# A nanobody against a Bilophila wadsworthia diguanylate cyclase

The target was a diguanylate cyclase from *Bilophila wadsworthia*, possibly a single domain of the protein.

Target sequence: MTGLQRDTLTRRLRLAHRDLKRRAEHDGLTGLLTRNALVRRLKPVLAGERAFFLGIMDIDDFRGINDTFGHSAGDVVLRRMGAVLQEQLGDADMASRIGGGEFVFVMPGIVGKESAESLLPRICAASFTHEDVPCPISVSIGFAAFPNDGAAFEVLHKEAGKALYHAKRQGKRQCAFYGELPEPCPAP

Starting nanobody: DVQLVESGGGLVQAGGSLGLSCAASGTISSKNIMGWYRQAPGKQREMVATSASNGYINYADSAKGRFTISRDNAKNTVYLQMNSLKPEDTAVYYCNYFYLSSEETLRFYWGQGTQVTVSS

A model of the two together, with the target as the first chain:
């Protein structure tokens, strides 16, 4: 085996390994990362010093869509949402579908509240606009800020989930930020 | 193509009641979601109540206990009874018709809107 043949075979093996790993790391329906793949890719970002928001996005009333039109309609919505998230994300950004109508995303280059809030109307306009009329399908988003709200994925995820719950209780189709939530009412 | 005809808006004193009606015509799907959304000046359109053809009903928190959505599937008509109205309920109310086409494309239509004004 010549040095050129060895170099070519090594390159082919690297490409095959990367392709196999990519298939194992992605959600089959949406093409986004799996939760575990997102967490692995987030580890070096959490070890760094660059602030970012972690967002949890949920499709409002997604169960109603599935119950009325069946799973095929739900899958159309999920595939479209995944495609739109990939279109809105840069190379340093990452997103995962974690189950049902819920998506998690991280945009390390986006550190301002206004930039994070602008994502919701962009997703809605890109995902579900038909004939230039407002779409009745909406999303709600909860955000947690690294490092101010926590330094570990599980903490940020839980806090963004609390913010998401708040956004839904406030009328859906909106964002909420963990650091801006009102104080919880004490248990009796 | 679906056409929506809304009626029932108007001016009412706080604490009063109004009933809205929306009839759908044209290419009607047996599986659909009809509902009421509202938009106040300078705000985004928000869901008020929806009624699916299979009987599933969903209310915004602001509407629960005060508003009742109902539908007549034979007439492709949805109704919104609004009680205990507040000035905060002032908005243009839009009817929405939402369905999955035979080509598995999600389609939706809006009415022209009807003004509801609640004076204090």
């Amino acid at each position: 085996m010549t040095g050129l043949q060895r170099d070519t075979l090594t390159r082919r093996l690297r490409l095959a390994h990367r392709d196999l790993k990519r298939r194992a790391e992605h959600d089959g329906l949406t093409g986004l990362l799996t939760r575990n793949a997102l967490v692995r890719r987030l580890k070096p970002v959490l070890a760094g010093e660059r602030a970012f928001f972690l967002g949890i996005m949920d499709i409002d009333d997604f169960r109603g869509i599935n119950d009325t039109f069946g799973h095929s309609a739900g899958d159309v919505v999920l595939r479209r949402m995944g495609a739109v998230l990939q279109e809105q994300l840069g190379d340093a950004d990452m997103a995962s579908r974690i189950g049902g109508g819920e998506f998690v995303f991280v945009m390390p280059g986006i550190v301002g509240k206004e930039s994070a809030e602008s994502l919701l109307p962009r997703i809605c306009a890109a995902s579900f606009t038909h004939e230039d009329v407002p779409c009745p399908i909406s999303v709600s988003i909860g955000f947690a800020a690294f490092p101010n709200d926590g330094a570990a994925f599980e903490v940020l995820h839980k806090e963004a989930g609390k913010a998401l719950y708040h956004a839904k209780r406030q009328g859906k189709r909106q964002c909420a930020f963990y650091g801006e939530l009102p104080e919880p009412c004490p248990a009796p | 193509d679906v056409q929506l005809v809304e009626s029932g808006g108007g001016l009412v004193q706080a604490g009063g009641s109004l009933g809205l009606s929306c009839a759908a015509s044209g290419t009607i799907s047996s599986k659909n979601i009809m509902g009421w959304y509202r938009q106040a000046p300078g705000k985004q359109r928000e869901m008020v109540a929806t009624s699916a053809s299979n009987g599933y009903i969903n209310y915004a928190d602001s509407a629960k206990g005060r508003f009742t959505i109902s539908r007549d599937n034979a007439k492709n008509t949805v109704y919104l009874q609004m009680n205990s109205l507040k000035p905060e309920d002032t908005a243009v109310y839009y009817c929405n018709y939402f369905y999955l086409s035979s080509e598995e494309t999600l389609r939706f239509y809006w009415g022209q809107g009807t003004q509801v004004t609640v004076s204090s």

The site on the target combined a helical surface, bearing Thr68, Phe69, Ser72, Ala73 and Val76, with a largely nonpolar loop from Phe128 to Ile137. Asp61 offered a charged partner. Numbering is sequential along each chain and follows no antibody scheme. All structures and effects on binding were computed, not measured.

## 1. I33M+N54T+F108L

Predicted affinity for I33M+N54T+F108L fell far below that of the starting design, the first incumbent. Binder Ile33 had rested on target Thr68 and Phe69, Asn54 had hydrogen-bonded to the target's Asp67 backbone, and Phe108 had covered the loop. The variant could not be placed reliably, and no single swap could be blamed.

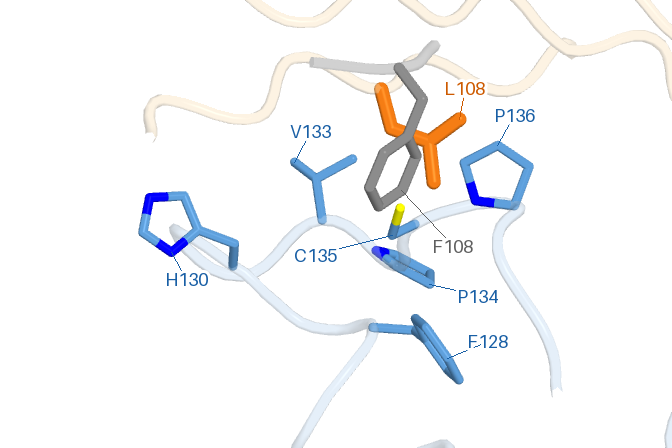
F108L beside target His130 and Pro136, with the old side chain gray, the new one orange and target residues blue. Only one of the repeated predictions is pictured each time, with dashes for its possible hydrogen bonds; the description keeps to bonds found in a majority of the models.

## 2. R107Y+F108I

The R107Y+F108I variant's modelled affinity decreased sharply. Binder position 107 made no lasting contact with either side chain. Ile108 lost phenylalanine's reach to target Val133 and Pro134, and binder Trp110 left target Pro136. Thinner coverage of the loop may have outweighed a new salt bridge from binder Glu104 to target Arg79.

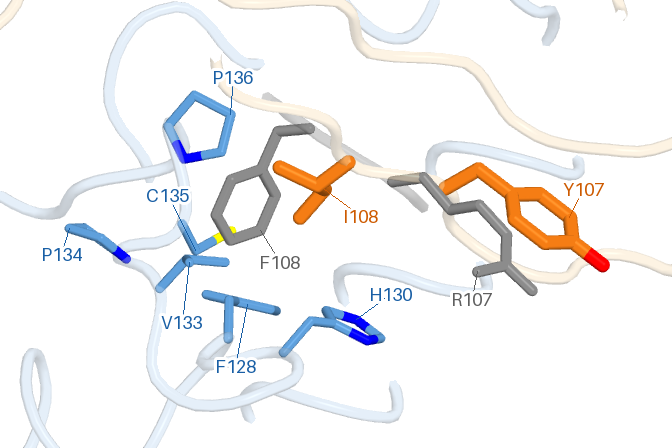
R107Y+F108I, shown with target His130 and Val133 through Pro136.

## 3. N58R+F108W

With N58R+F108W, predicted recognition of the target about equalled the incumbent's, and neither swap was kept. Binder Arg58 replaced a hydrogen bond to target Asp61 with a salt bridge, but approached the positive target Lys172. Binder Trp108 added a hydrogen bond to the target's Pro134 backbone. Charge repulsion may have cancelled these gains.

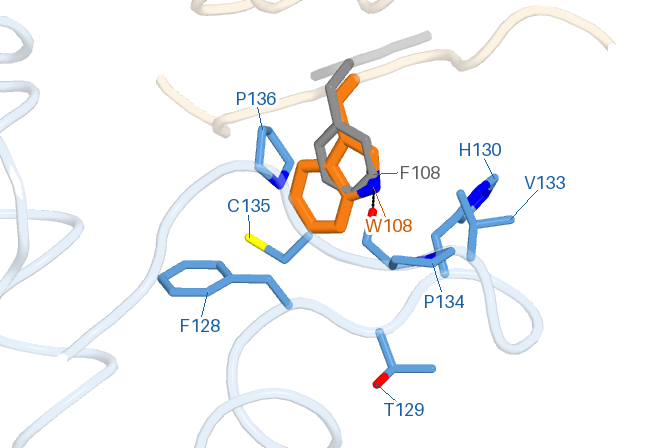
F108W beside target Phe128, Pro134 and Pro136.

## 4. N58Y+F108V

N58Y+F108V against the incumbent was roughly a tie in computed binding, so the starting design stayed. The small Val108 touched only target His130, while binder Tyr58 leaned on target Asp61 without asparagine's hydrogen bond. New contacts elsewhere, including a hydrogen bond from binder Tyr56 to that aspartate, perhaps compensated.

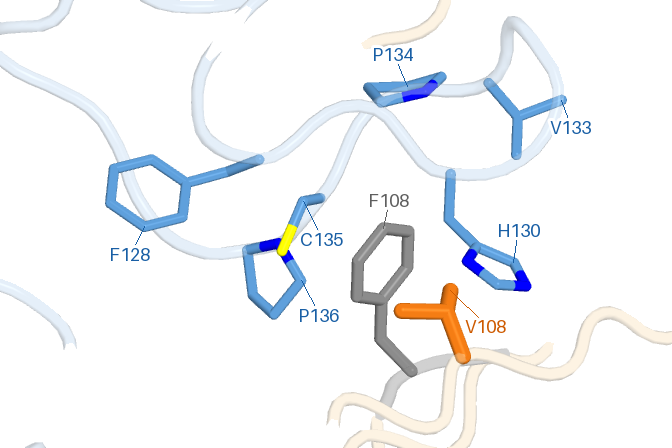
F108V, shown with target His130 and Val133 through Pro136.

## 5. Y99L+L100F

Given Y99L+L100F, predicted binding rose, and this variant became the incumbent. In the binder's CDR3, Leu100 had met target Phe69 and Ala73; Phe100 kept both and extended to Ser72 and Val76. Binder position 99 only grazed the target before and after, so the broader ring at 100 was the likelier contributor.

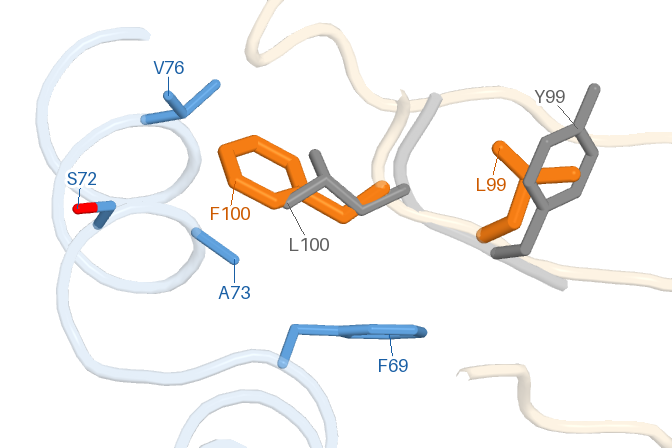
Y99L+L100F beside target Phe69, Ser72, Ala73 and Val76.

## 6. F98M+F108W

Predicted affinity for F98M+F108W went up, and both swaps were carried forward. The flexible Met98 retained target Phe69 and Ile137 while trading Ile65 for Pro136. Binder Trp108 lay against the loop and hydrogen-bonded to the target's Pro134 backbone, which a phenyl ring, lacking the indole NH, cannot do. Either swap could have helped.

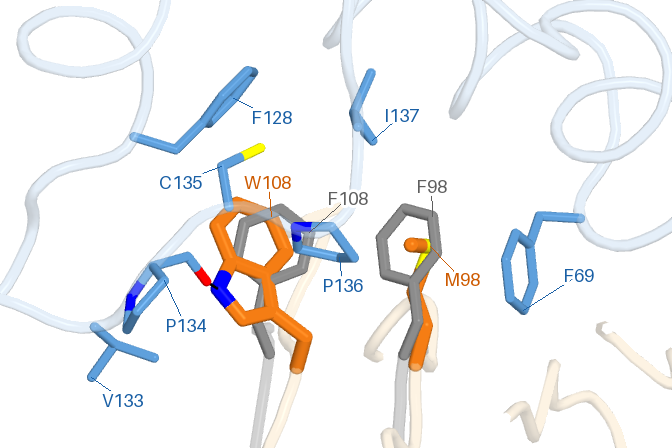
F98M+F108W beside target Phe69, Phe128, Pro134, Pro136 and Ile137.

## 7. L99Y+E103S+E104L

The L99Y+E103S+E104L variant's computed affinity increased, making it the incumbent. Where Glu104 had skimmed the helix, Leu104 settled onto target Ser72, Ala73 and Val76, an uncharged patch plausibly better suited to leucine than to a carboxylate. Binder Trp108 gained a second backbone hydrogen bond, to target Val133. Binder positions 99 and 103 still made little or no contact, though indirect effects remained possible.

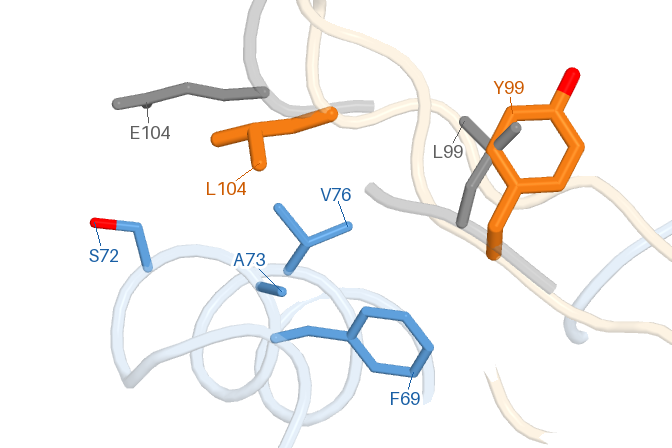
L99Y+E104L, shown with target Phe69, Ser72, Ala73 and Val76.

## 8. F100L+W108F

With F100L+W108F, modelled recognition was far poorer than in the incumbent. Leu100 still met target Phe69 and Ala73, but binder Leu104 lost its hold on the helix. Phe108 gave up both hydrogen bonds to the target loop. Both parts of the site were thus disturbed, leaving their shares unclear.

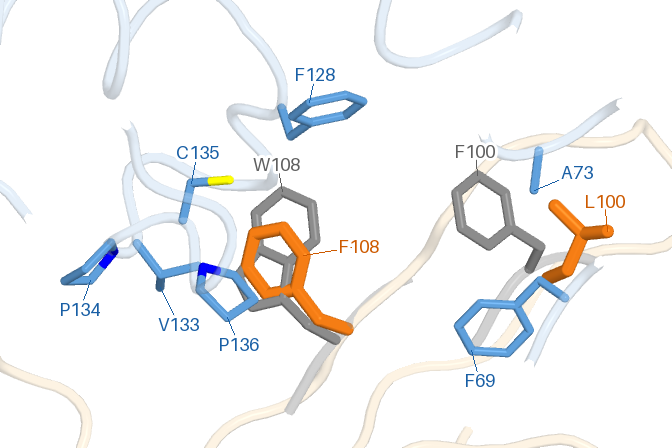
F100L+W108F beside target Phe69, Ala73 and Val133 through Pro136.

## 9. N58Y+F100Y

Between N58Y+F100Y and the incumbent, predicted binding strongly favored the incumbent. Tyr58 forfeited the hydrogen bond to target Asp61, and binder Leu106 left target Phe128. Tyr100 kept phenylalanine's contacts. Its hydroxyl may have been costly to bury on a nonpolar surface, but the contacts did not explain so large a loss.

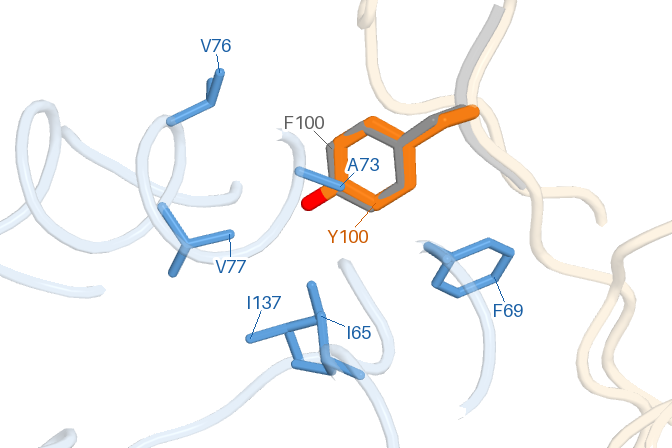
F100Y, shown with target Ile65, Phe69, Ala73 and Ile137.

## 10. M98I+F100L

Given M98I+F100L, computed binding dropped steeply. The branched Ile98 kept target Pro136 but exchanged Ile137 for Phe69. Leu100 retained its predecessor's partners, yet binder Leu104 again came off the helix, suggesting that the ring at 100 had helped to position it.

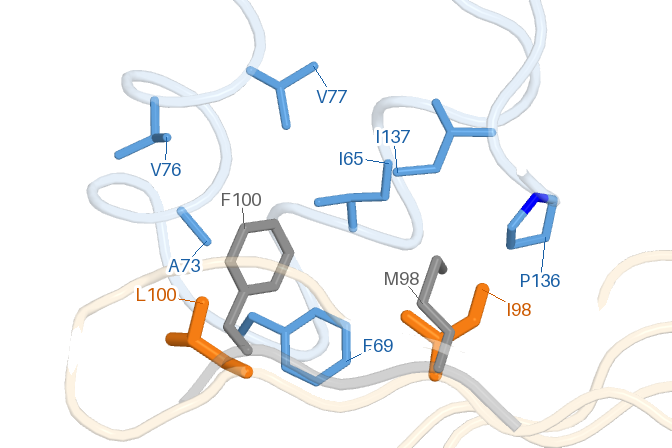
M98I+F100L beside target Phe69, Ala73, Pro136 and Ile137.

## 11. F100L+L104E

Predicted affinity for F100L+L104E went down. With these two starting residues restored, Leu100 held target Phe69 and Ala73, but Glu104 merely brushed target Val76. Binder Leu106 also moved from target Phe128 and Ile137 to Phe69. Reduced nonpolar packing was a likely cause.

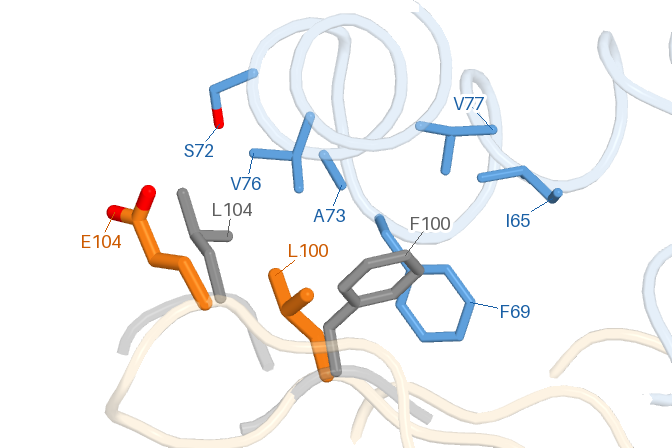
F100L+L104E, shown with target Phe69, Ser72, Ala73 and Val76.

## 12. F100L+L104G+W108F

The F100L+L104G+W108F variant's expected affinity decreased greatly. Leu100 stayed on the target helix, but Gly104 had no side chain to cover it. Phe108 touched less of the target loop than tryptophan had and lacked its hydrogen bonds. These losses could not be weighed separately.

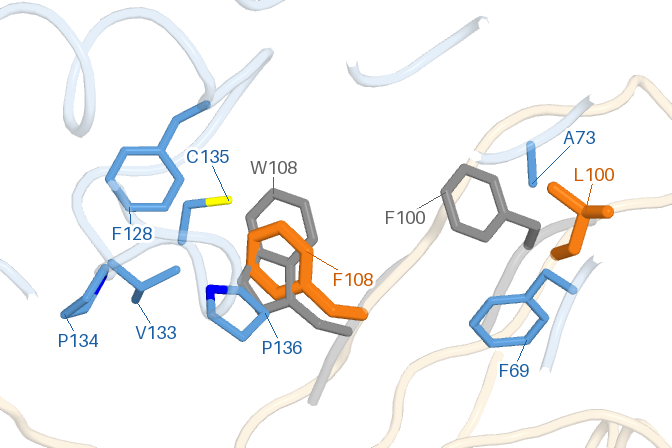
F100L+W108F, shown with target Phe69, Ala73, Phe128 and Pro136.

## 13. N58Y+F100L

With N58Y+F100L, predicted recognition was much poorer than in the incumbent. The swaps replaced the asparagine bonded to target Asp61 and the ring lying on target Phe69 and Ala73. No dependable bound structure emerged, so the new contacts were unknown.

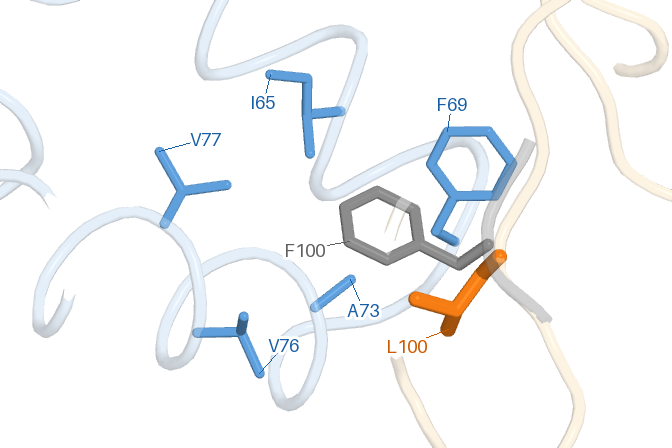
F100L, shown with target Ile65, Phe69, Ala73 and Val76.

## 14. N32I+A52T+F100L

N32I+A52T+F100L against the incumbent gave the incumbent a large advantage in modelled binding. Binder Ile32 remained peripheral, and Thr52 rested on target Thr68 as alanine had. Leu100 kept its own contacts while binder Leu104 once more lost the helix, pointing to F100L as the common cause.

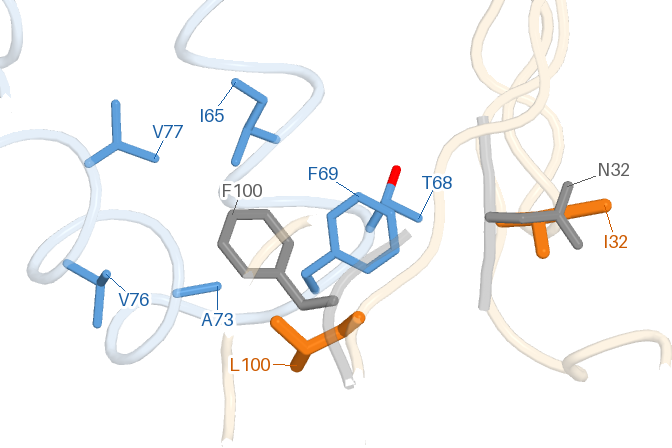
N32I+F100L, shown with target Thr68, Phe69 and Ala73.

## 15. F100L+L104F

Given F100L+L104F, predicted binding dropped heavily. Leu100 still met target Phe69 and Ala73, but Phe104 scarcely reached target Val76, where leucine had fitted closely. Binder Trp108 also lost its bond to target Val133. The placement of the ring apparently mattered, since overall composition was unchanged.

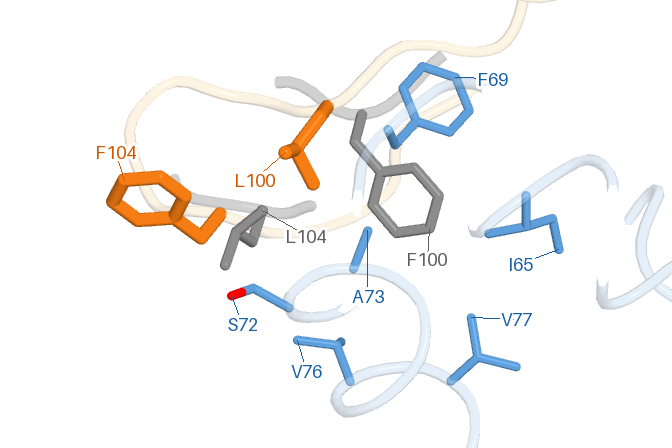
F100L+L104F, shown with target Phe69, Ser72, Ala73 and Val76.

## 16. N58S+W108F

Predicted affinity for N58S+W108F stayed about the same, and the incumbent was retained. Ser58 preserved the hydrogen bond to target Asp61. Phe108 lost tryptophan's hydrogen bonds but still covered target Phe128 and Val133 through Pro136. Broad packing therefore seemed sufficient here, which implicated F100L in variant 8.

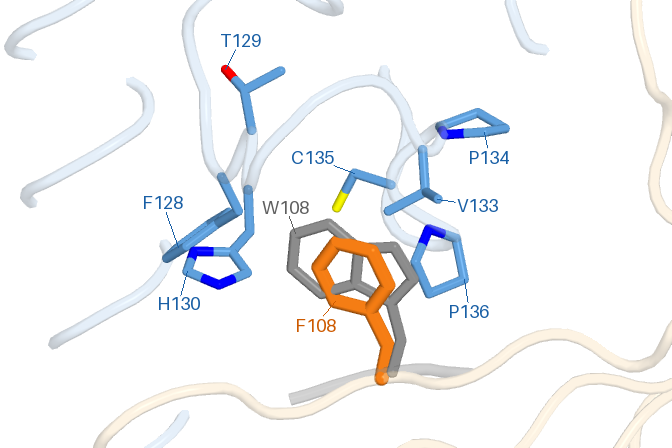
W108F beside target Phe128 and Val133 through Pro136.

## 17. S53G+L104I

The S53G+L104I variant's computed affinity decreased sharply. Gly53 lost only a glancing contact with target Thr68, though glycine may also have loosened CDR2. Ile104 gave up target Ser72 and Ala73 and hardly met Val76. Branching nearer the backbone may have spoiled the fit despite similar hydrophobicity.

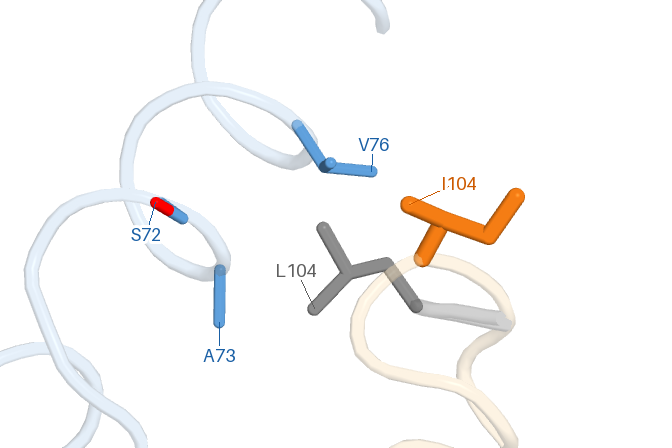
L104I, shown with target Ser72, Ala73 and Val76.

## What the predictions favored

The best design was variant 7, with predicted binding far above that of the start. Relative to the start, it carried F98M+L100F+E103S+E104L+F108W, all in CDR3.

Final nanobody: DVQLVESGGGLVQAGGSLGLSCAASGTISSKNIMGWYRQAPGKQREMVATSASNGYINYADSAKGRFTISRDNAKNTVYLQMNSLKPEDTAVYYCNYMYFSSSLTLRWYWGQGTQVTVSS

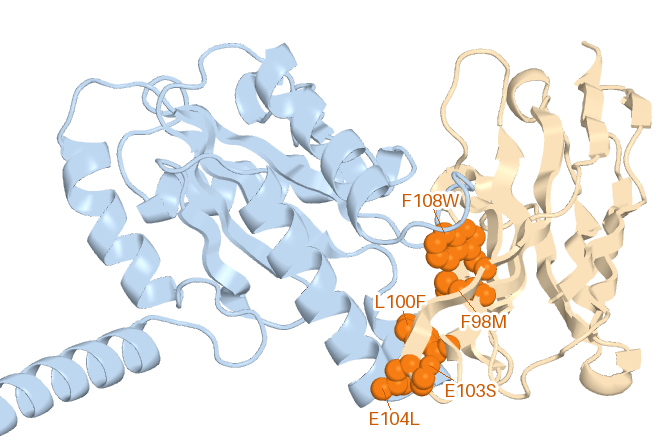
The final complex, with the target pale blue, the binder pale orange and side chains that differ from the start as orange spheres.

On the target's helical surface, the predictions favored an aromatic Phe100 paired with Leu104 in the binder. On the target loop, they favored Met98 and a broad ring at binder position 108, either tryptophan or phenylalanine, supported by the unchanged Tyr37, Leu106 and Trp110. A small hydrogen-bonding residue at binder position 58, asparagine or serine, suited target Asp61.

The choices to avoid in the binder were leucine or tyrosine at 100; glutamate, glycine, phenylalanine or isoleucine at 104; isoleucine at 98; and leucine or isoleucine at 108, although valine there had tied. Because every swap came with others, each preference remained an inference. Together they suggested that this target rewarded the shape and placement of nonpolar side chains more than hydrophobicity alone.